Designing a minibinder against an HTH marR-type domain-containing protein

A tyrosine stands out among the small alanines of a helical site on the target, an HTH marR-type domain-containing protein, with two arginines and a glutamate nearby. All structures and binding outcomes here are predictions from modelling, not measurements.

The target sequence is: MTATNGGPTPTGDPAGARPGTGTDPARGDTVSAVVRQWRAVHPELDTGPMEIIGRINRCAALLQQAEDAPLRRAGLSRPEFDLLGALRRTGHELTPSEVARETFSSGAAVTKRLKQLTERGLVERRGDTRDRRVAHVRLTDAGRDLVDGILPEQLAYETAVLSVLDAQGQGELAGLLAELLGRLEGRAGALRA

The starting binder, 89 residues long, is: SDPLDEEAKALYELAKKLLAEAEAKEEAAGGGMSEEKAEAVPVMRLQYLVIENYLEPLINEKDPTKKKMLFRIIKGVAIDLIEDYKKVQ

In silico complex, binder last:
Amino acid sequence: MTATNGGPTPTGDPAGARPGTGTDPARGDTVSAVVRQWRAVHPELDTGPMEIIGRINRCAALLQQAEDAPLRRAGLSRPEFDLLGALRRTGHELTPSEVARETFSSGAAVTKRLKQLTERGLVERRGDTRDRRVAHVRLTDAGRDLVDGILPEQLAYETAVLSVLDAQGQGELAGLLAELLGRLEGRAGALRA
Amino acid sequence: SDPLDEEAKALYELAKKLLAEAEAKEEAAGGGMSEEKAEAVPVMRLQYLVIENYLEPLINEKDPTKKKMLFRIIKGVAIDLIEDYKKVQ
């Protein structure tokens, strides 16, 4: 009886090894282990989604940990860097309310971060010439230089991670992720057309 | 030889050595490494990949401003790799 578990291996195949695909489950990434463990506990559940979402989450976590390193060296939290980045990429002064919107943060959190960043000389506040109760926030030269120094290093991590994929693979991945993100962000973008 | 080239090559060799040491510790521990220590090793692999990918572009870059920027990337990532190596100790 040939009921031995020979199905997963090419035992007895004189033609040699299978072609390398780079998708060998025996490589044992952490997501493969989690899926296997859940299948043992709940064999009736479809755990296939974990293979996709688990890897998205794990890749994001590892990349973020690496990108946080230059922030720690600069003495910045990630929310502080995001605030500086919002000012840098918009190219103009913002009100604290606009900063909150650009960074998806509460007004209280923005107020706290602006105080800390101002004390470090990275941002400055100016009163509005029309209404002194409205403050405008902008990067100082030091704040701009700090963002411009950190961003290339963070992009180097992203470039290095993506380099395991060729240009076609990167384009396909970007397209699939854009489709998922568009659906998660909802119908507002679709209705604006 | 360009002093930036020589320093970048030295940083690359140091990063290679420290990553190899961290991977050897991970393998010897056989899963007994704390989560913090074990999670540092994948970050070190990415840091090494950045340094490795940027070395040849640095050496071949003729624009002094761009060369300095490439060197800053390599140097900063190497400093961070050294800090993460301390976590594996």
């Amino acid at each position: 009886m040939t009921a031995t578990n020979g199905g997963p291996t090419p035992t007895g195949d004189p033609a040699g090894a299978r072609p390398g695909t780079g998708t060998d489950p025996a490589r044992g990434d952490t997501v493969s282990a989690v899926v296997r463990q859940w299948r043992a506990v709940h064999p009736e559940l479809d755990t296939g989604p974990m293979e996709i979402i688990g890897r998205i989450n794990r890749c994001a976590a590892l990349l973020q940990q690496a990108e946080d390193a230059p922030l720690r060296r600069a003495g910045l939290s990630r929310p502080e860097f995001d605030l500086l980045g919002a000012l840098r990429r918009t190219g103009h002064e913002l009100t604290p309310s606009e900063v909150a919107r650009e960074t998806f943060s509460s007004g209280a959190a923005v107020t706290k971060r602006l105080k800390q960043l101002t004390e470090r000389g990275l941002v400055e506040r100016r009163g509005d010439t029309r209404d002194r109760r409205v403050a405008h926030v902008r990067l100082t030269d030091a704040g701009r230089d700090l963002v411009d120094g950190i961003l290339p290093e963070q992009l180097a991590y992203e470039t290095a991670v993506l380099s395991v994929l060729d240009a076609q693979g990167q384009g396909e991945l970007a397209g699939l992720l854009a489709e998922l993100l568009g659906r998660l962000e909802g119908r507002a973008g679709a209705l604006r057309a | 030889s360009d002093p930036l080239d020589e320093e970048a090559k030295a940083l690359y060799e140091l990063a290679k050595k420290l990553l190899a040491e961290a991977e050897a510790k991970e393998e010897a521990a056989g899963g007994g490494m704390s989560e913090e220590k074990a999670e540092a090793v994948p970050v070190m692999r990415l840091q090494y990949l950045v340094i490795e990918n940027y070395l040849e572009p640095l050496i071949n870059e003729k624009d002094p401003t761009k060369k300095k920027m490439l060197f800053r990337i390599i140097k900063g990532v190497a400093i961070d790799l050294i800090e993460d190596y301390k976590k594996v100790q």

The binder's second helix lays Val43, Leu46, Gln47, Leu49, Val50 and Tyr54 across the target's Ala66, Ala156, Tyr157 and Ala160. From its third helix, Asp80 and Asp84 form salt bridges with target Arg73 and Arg72, respectively. Each step mutates the parent sequence, meaning the best binder so far.

Is predicted binding stronger or weaker with V43I/V77F? Weaker. In the parent sequence, Val43 rests on target Gln65 and Ala66, and Val77 on target Glu153 and Tyr157. Both mutations add bulk, so crowding is plausible, but the variant has no reliable pose and neither can be blamed alone.

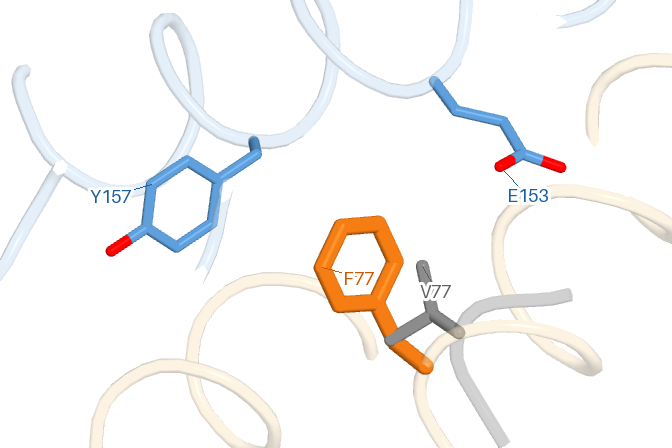
V77F is shown beside target Glu153 and Tyr157, with the old side chain gray, the new one orange and target residues blue. Only one of the repeated predictions is pictured each time, with dashes for its possible hydrogen bonds; the text counts only contacts that most of the models share.

Suppose a binder must at least match the parent sequence. Is L49Q/D80M predicted to clear that bar? No, it falls short. Binder Leu49, which covers target Ala160, turns polar, while Asp80 loses the charge that pairs with target Arg73. Either could hurt, and the modelled placement is too uncertain to say which.

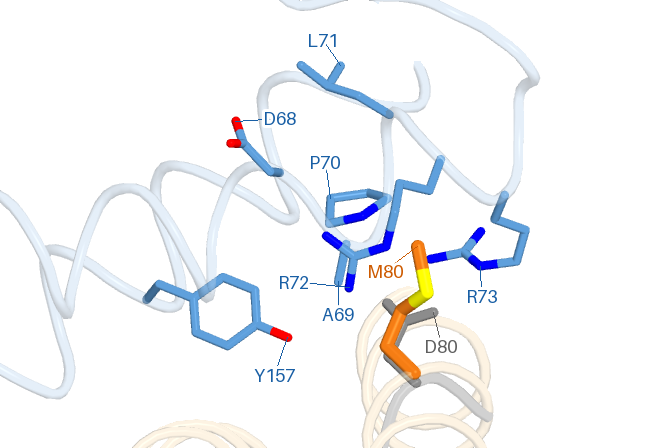
D80M is overlaid on the earlier pose, with target residues Asp68 through Arg73 and Tyr157.

Does L49I/V50I leave predicted affinity intact? No, it drops. Binder Leu49 and Val50 ordinarily lie against target Ala156, Tyr157 and Ala160. The variant cannot be placed with confidence, but since both positions stay hydrophobic, side-chain shape probably matters here.

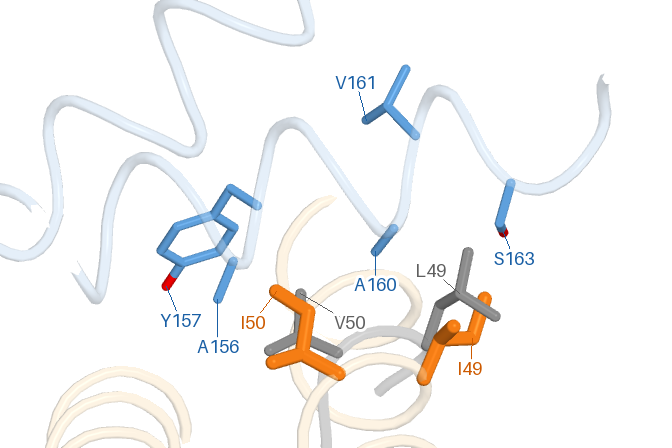
L49I and V50I appear with target Ala156, Tyr157, Ala160, Val161 and Ser163.

Does N53F strengthen the binder's modelled hold on the target? Yes, it does. Binder Asn53, on the second helix, only grazes target Ala160 and Ser163, whereas phenylalanine settles against both and reaches Thr159. The ring likely buries surface that the small amide leaves open. This variant becomes the parent sequence.

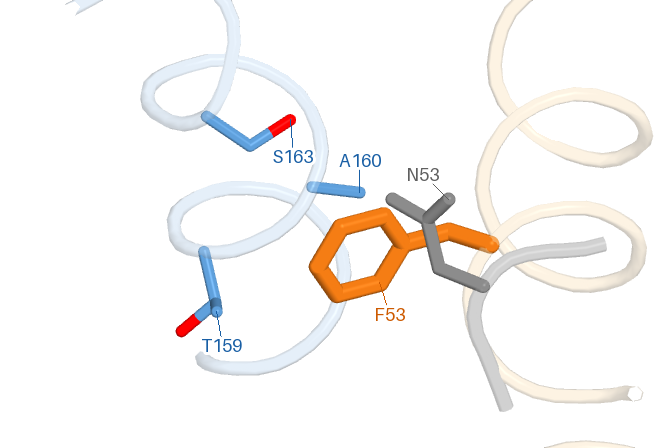
N53F is shown with target Thr159, Ala160 and Ser163.

Is the Y54F variant expected to bind less or more avidly than the parent sequence? About equally. Without its hydroxyl, the binder's ring still lies on target Ala156 and also meets Thr159, suggesting that the hydroxyl contributes little. Tyr54 stays.

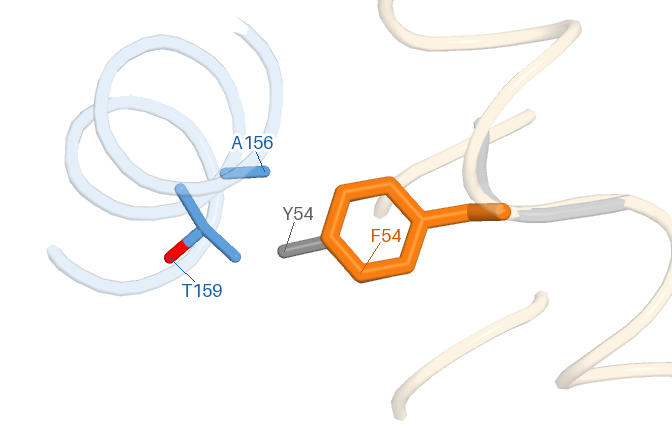
Y54F appears beside target Ala156 and Thr159, with the old binder overlaid on the new pose.

Imagine a binder that differs from the parent sequence only by V43T/V50W. How does its computed affinity compare? It is far lower, and no dependable pose emerges. Threonine brings a hydroxyl to the contact with target Gln65 and Ala66, while tryptophan may be too large for valine's place against target Ala156 and Tyr157. Their effects cannot be separated.

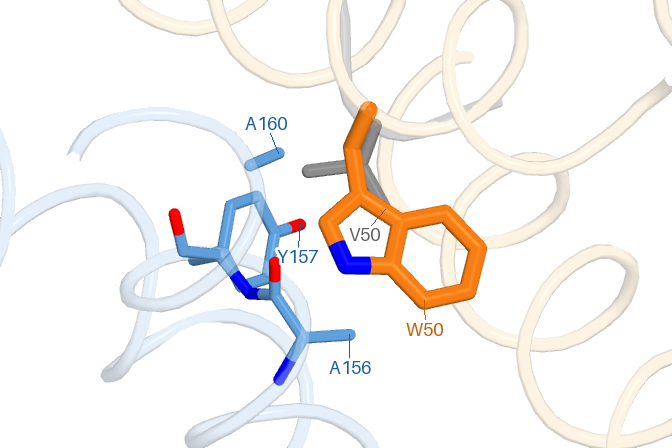
V50W is overlaid on the earlier pose beside target Ala156, Tyr157 and Ala160.

Which word fits the predicted binding of Q47L, stronger or weaker? Weaker, by a wide margin. Binder Gln47 leans on target Tyr157, and with leucine the complex is no longer confidently modelled. Glutamine's reach or polar tip may suit the tyrosine better than a branched hydrocarbon does.

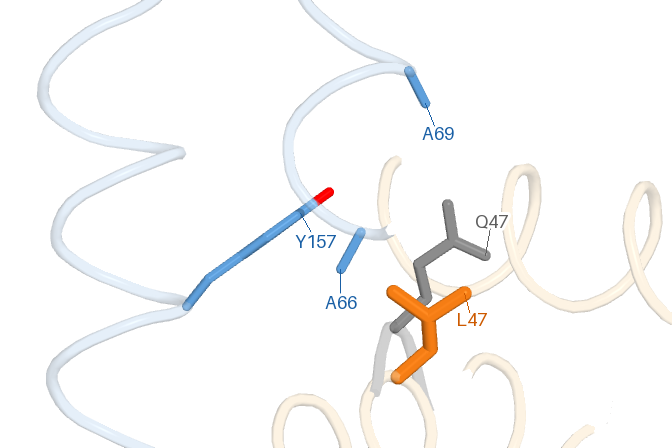
Q47L is shown with target Ala66, Ala69 and Tyr157.

Is R45E/V77A predicted to be at least as good as the parent sequence? Yes, and it far surpasses it. Binder position 45 makes no lasting target contact before or after. Binder Val77 presses on target Glu153 and Tyr157, whereas alanine only brushes Tyr157. Elsewhere, binder Met69 now meets target Pro152, and the backbone of binder Gly76 hydrogen-bonds to target Arg73. A smaller side chain may let the third helix settle closer, though the charge reversal could also contribute. Both mutations are carried forward.

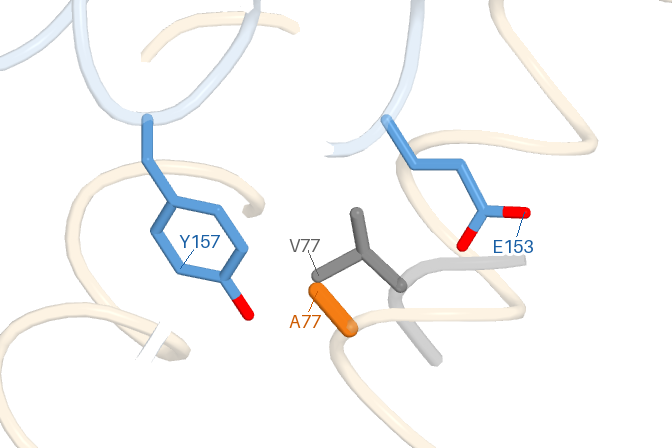
V77A appears beside target Glu153 and Tyr157.

Does computed affinity hold up under E39K/R72M? No, it falls. The binder's own Arg72, on the third helix, touches target Gly149 and forms a salt bridge with Glu153, which neutral methionine merely skims. Binder position 39 loses a faint contact with target Gln65, and binder Val43 and Met69 leave target Ala66 and Pro152. The lost salt bridge is a likely cause, though this step does not isolate it.

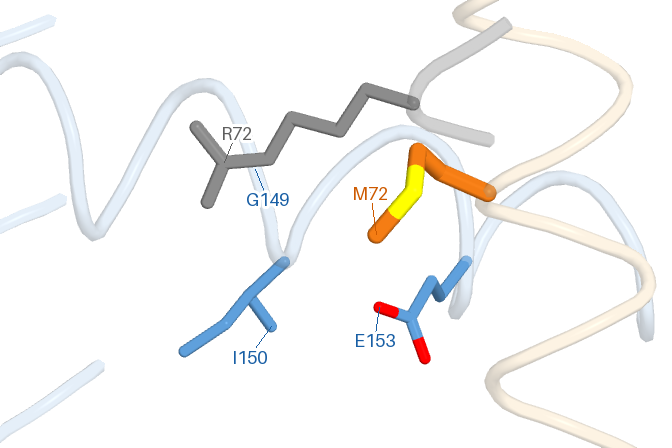
R72M is shown with target Gly149, Ile150 and Glu153.

Does the reversal F53N strengthen predicted binding? No, it stays roughly level. Snug contact with target Thr159, Ala160 and Ser163 fades, but binder Glu39 gains a salt bridge with target Arg58. That may compensate, so the ring's advantage seems to depend on the surrounding design. The parent sequence keeps Phe53.

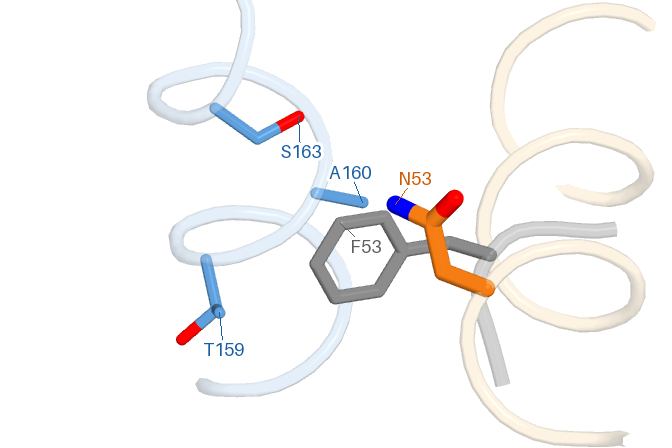
F53N appears with target Thr159, Ala160 and Ser163.

Would you expect L49Y to bind less or more avidly? Much less, the prediction says. Binder Leu49 fits against target Ala160 and Val161. Tyrosine keeps Ala160, trades Val161 for Val164 and hydrogen-bonds to Ser163. The pose shifts, and although binder Tyr54 also gains a hydrogen bond, binder Val50, Phe53 and Met69 lose target Ala156, Thr159 and Pro152, respectively. The new bonds apparently cannot repay the disturbed packing.

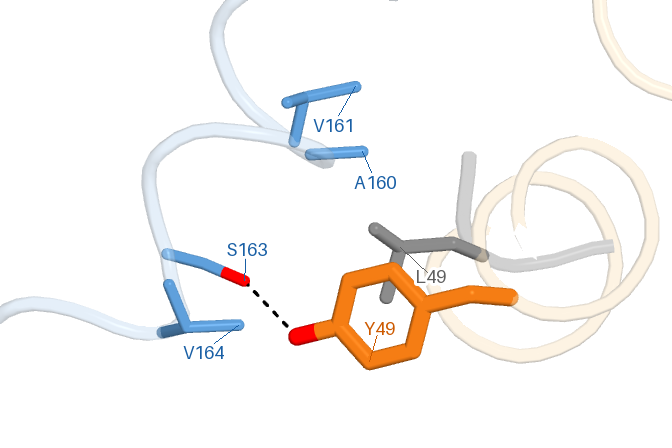
L49Y is shown with target Ala160, Val161, Ser163 and Val164.

Picture the parent sequence with only D80E changed. How does its modelled affinity compare? It is much lower. Binder Asp80 sits on target Ala69 and pairs with Arg73, close to the target's like-charged Glu153. An extra methylene might misplace the charge between them, but without a trustworthy pose this remains a guess.

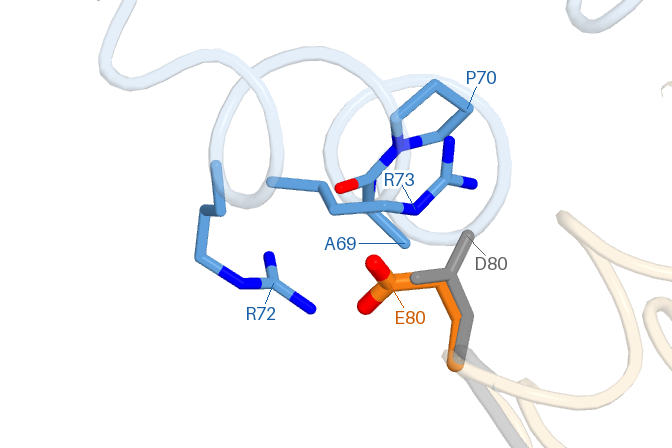
D80E is overlaid on the earlier pose beside target Ala69, Pro70, Arg72 and Arg73.

Stronger or weaker: what is predicted for L46V? Far weaker. Binder Leu46 spans target Leu62, Ala66 and Tyr157, while the shorter valine reaches only Ala66. Despite some gains elsewhere, binder Val50 also loses target Ala156, and binder Met69 and Ile73 lose target Pro152. Leucine's length appears to help seat both binder helices.

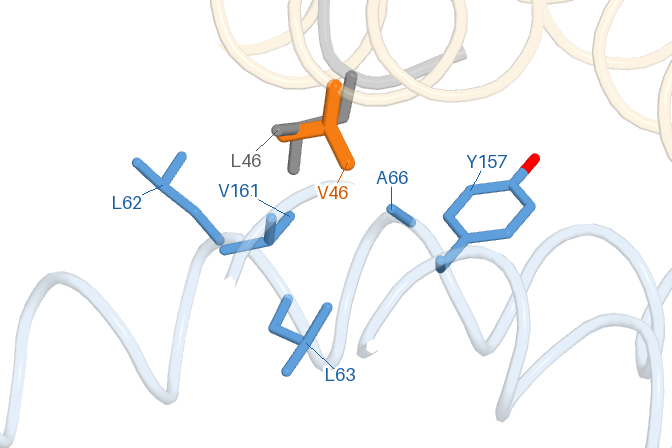
L46V appears among target Leu62, Leu63, Ala66, Tyr157 and Val161.

Does E39A meet the standard set by the parent sequence? Yes, its predicted binding is about the same. Binder Glu39, on the second helix, scarcely reaches target Gln65, and alanine makes no steady contact, so there is probably little to lose. The mutation is not kept.

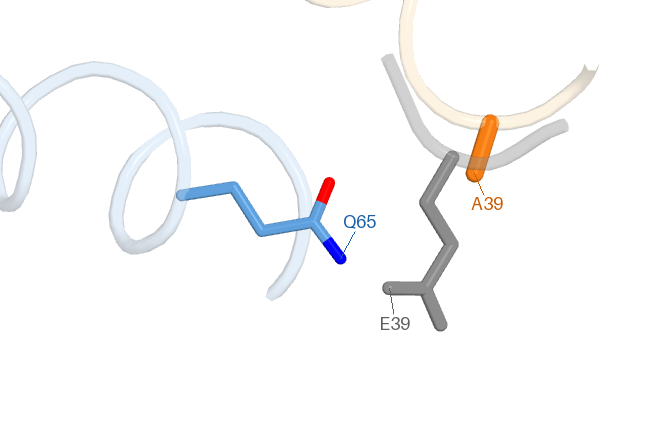
E39A is shown beside target Gln65.

Is predicted affinity preserved with F53L/R72Y? No, it declines. Binder Leu53 retains target Thr159 and Ala160 but misses Ser163, and binder Tyr72 cannot form the salt bridge with target Glu153. Packing around binder Leu46 and Leu49 also rearranges. Both variants lacking the binder's Arg72 fare worse, which hints at its value, although each carries a second mutation.

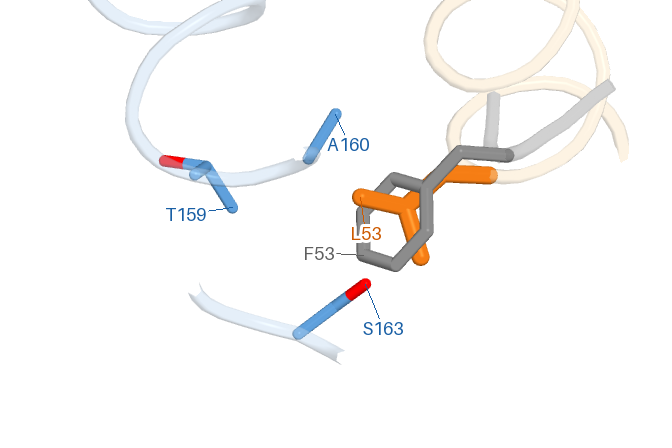
F53L appears with target Thr159, Ala160 and Ser163.

Does D80I tighten the binder's computed grip? No, it is roughly unchanged. The salt bridge with target Arg73 disappears, but isoleucine nestles against target Glu67, Ala69 and Arg72 in a shifted pose. Binder Gln47 now hydrogen-bonds to target Tyr157 and the Glu67 backbone, while some packing on Tyr157 and Ala160 is lost. Gains and losses seem to cancel, and Asp80 stays.

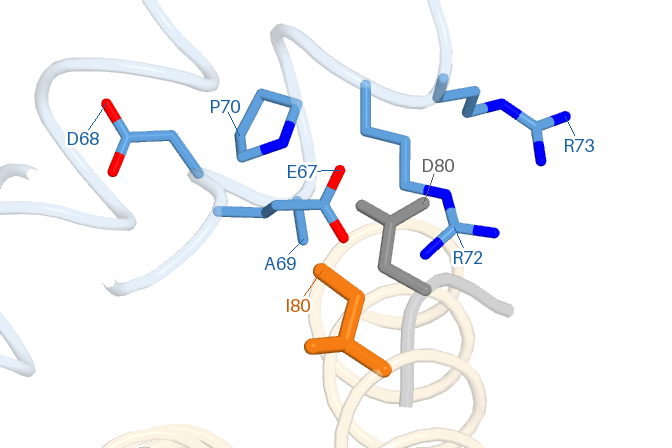
D80I is shown with target Glu67, Asp68, Ala69, Pro70, Arg72 and Arg73.

Is the D84N variant predicted to bind less or more avidly than the parent sequence? More avidly. Binder Asp84 forms a salt bridge with target Arg72, whereas neutral asparagine has no persistent target contact. The contacts do not explain the gain. The mutation is kept.

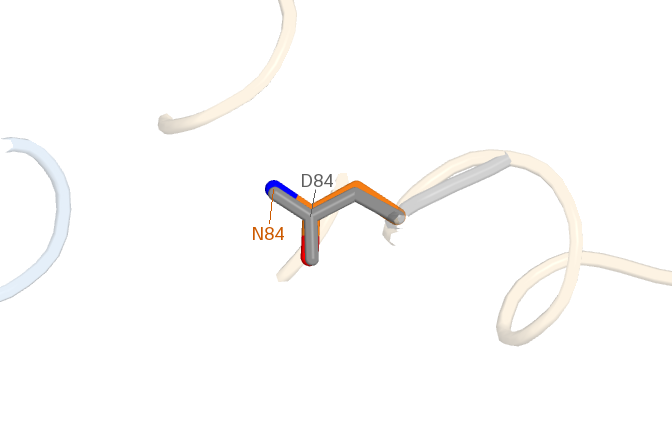
D84N is shown with the old binder overlaid on the new pose and no target residue near enough to draw.

The best design overall carries R45E/N53F/V77A/D84N. It is predicted to bind far better than the starting binder, with a confidently modelled interface.

Its sequence is: SDPLDEEAKALYELAKKLLAEAEAKEEAAGGGMSEEKAEAVPVMELQYLVIEFYLEPLINEKDPTKKKMLFRIIKGAAIDLIENYKKVQ

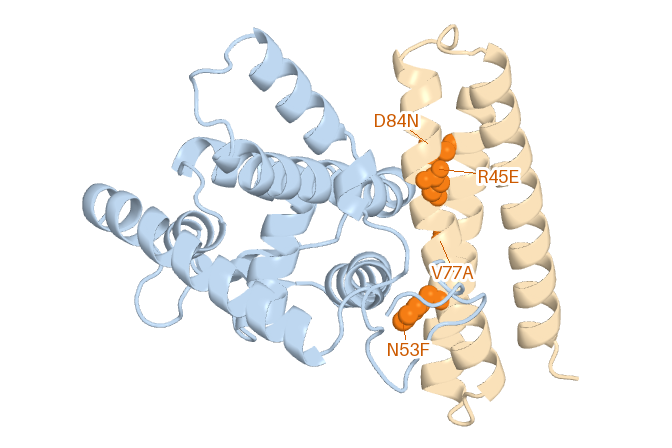
The final complex shows the target in pale blue, the binder in pale orange and the mutated side chains as orange spheres.

Against this target, the predictions favor a closely fitted, mostly hydrophobic second helix over target Ala66, Ala156, Tyr157 and Ala160. On the binder, that means leucine's reach at position 46, glutamine at 47 and leucine at 49, supported by valines at 43 and 50. Phenylalanine at 53 helps in one background, and either tyrosine or phenylalanine serves at 54.

On the third helix, they favor arginine at 72 facing target Glu153, a small alanine at 77 (tested only with R45E), and asparagine over aspartate at 84. Position 80 accepts aspartate, paired with target Arg73, or isoleucine in a shifted pose. The predictions argue against shortening binder Leu46 or placing leucine at 47, tyrosine at 49 or glutamate at 80. Less certainly, since the evidence comes from paired mutations, they also discourage large aromatic rings at 50 and 77.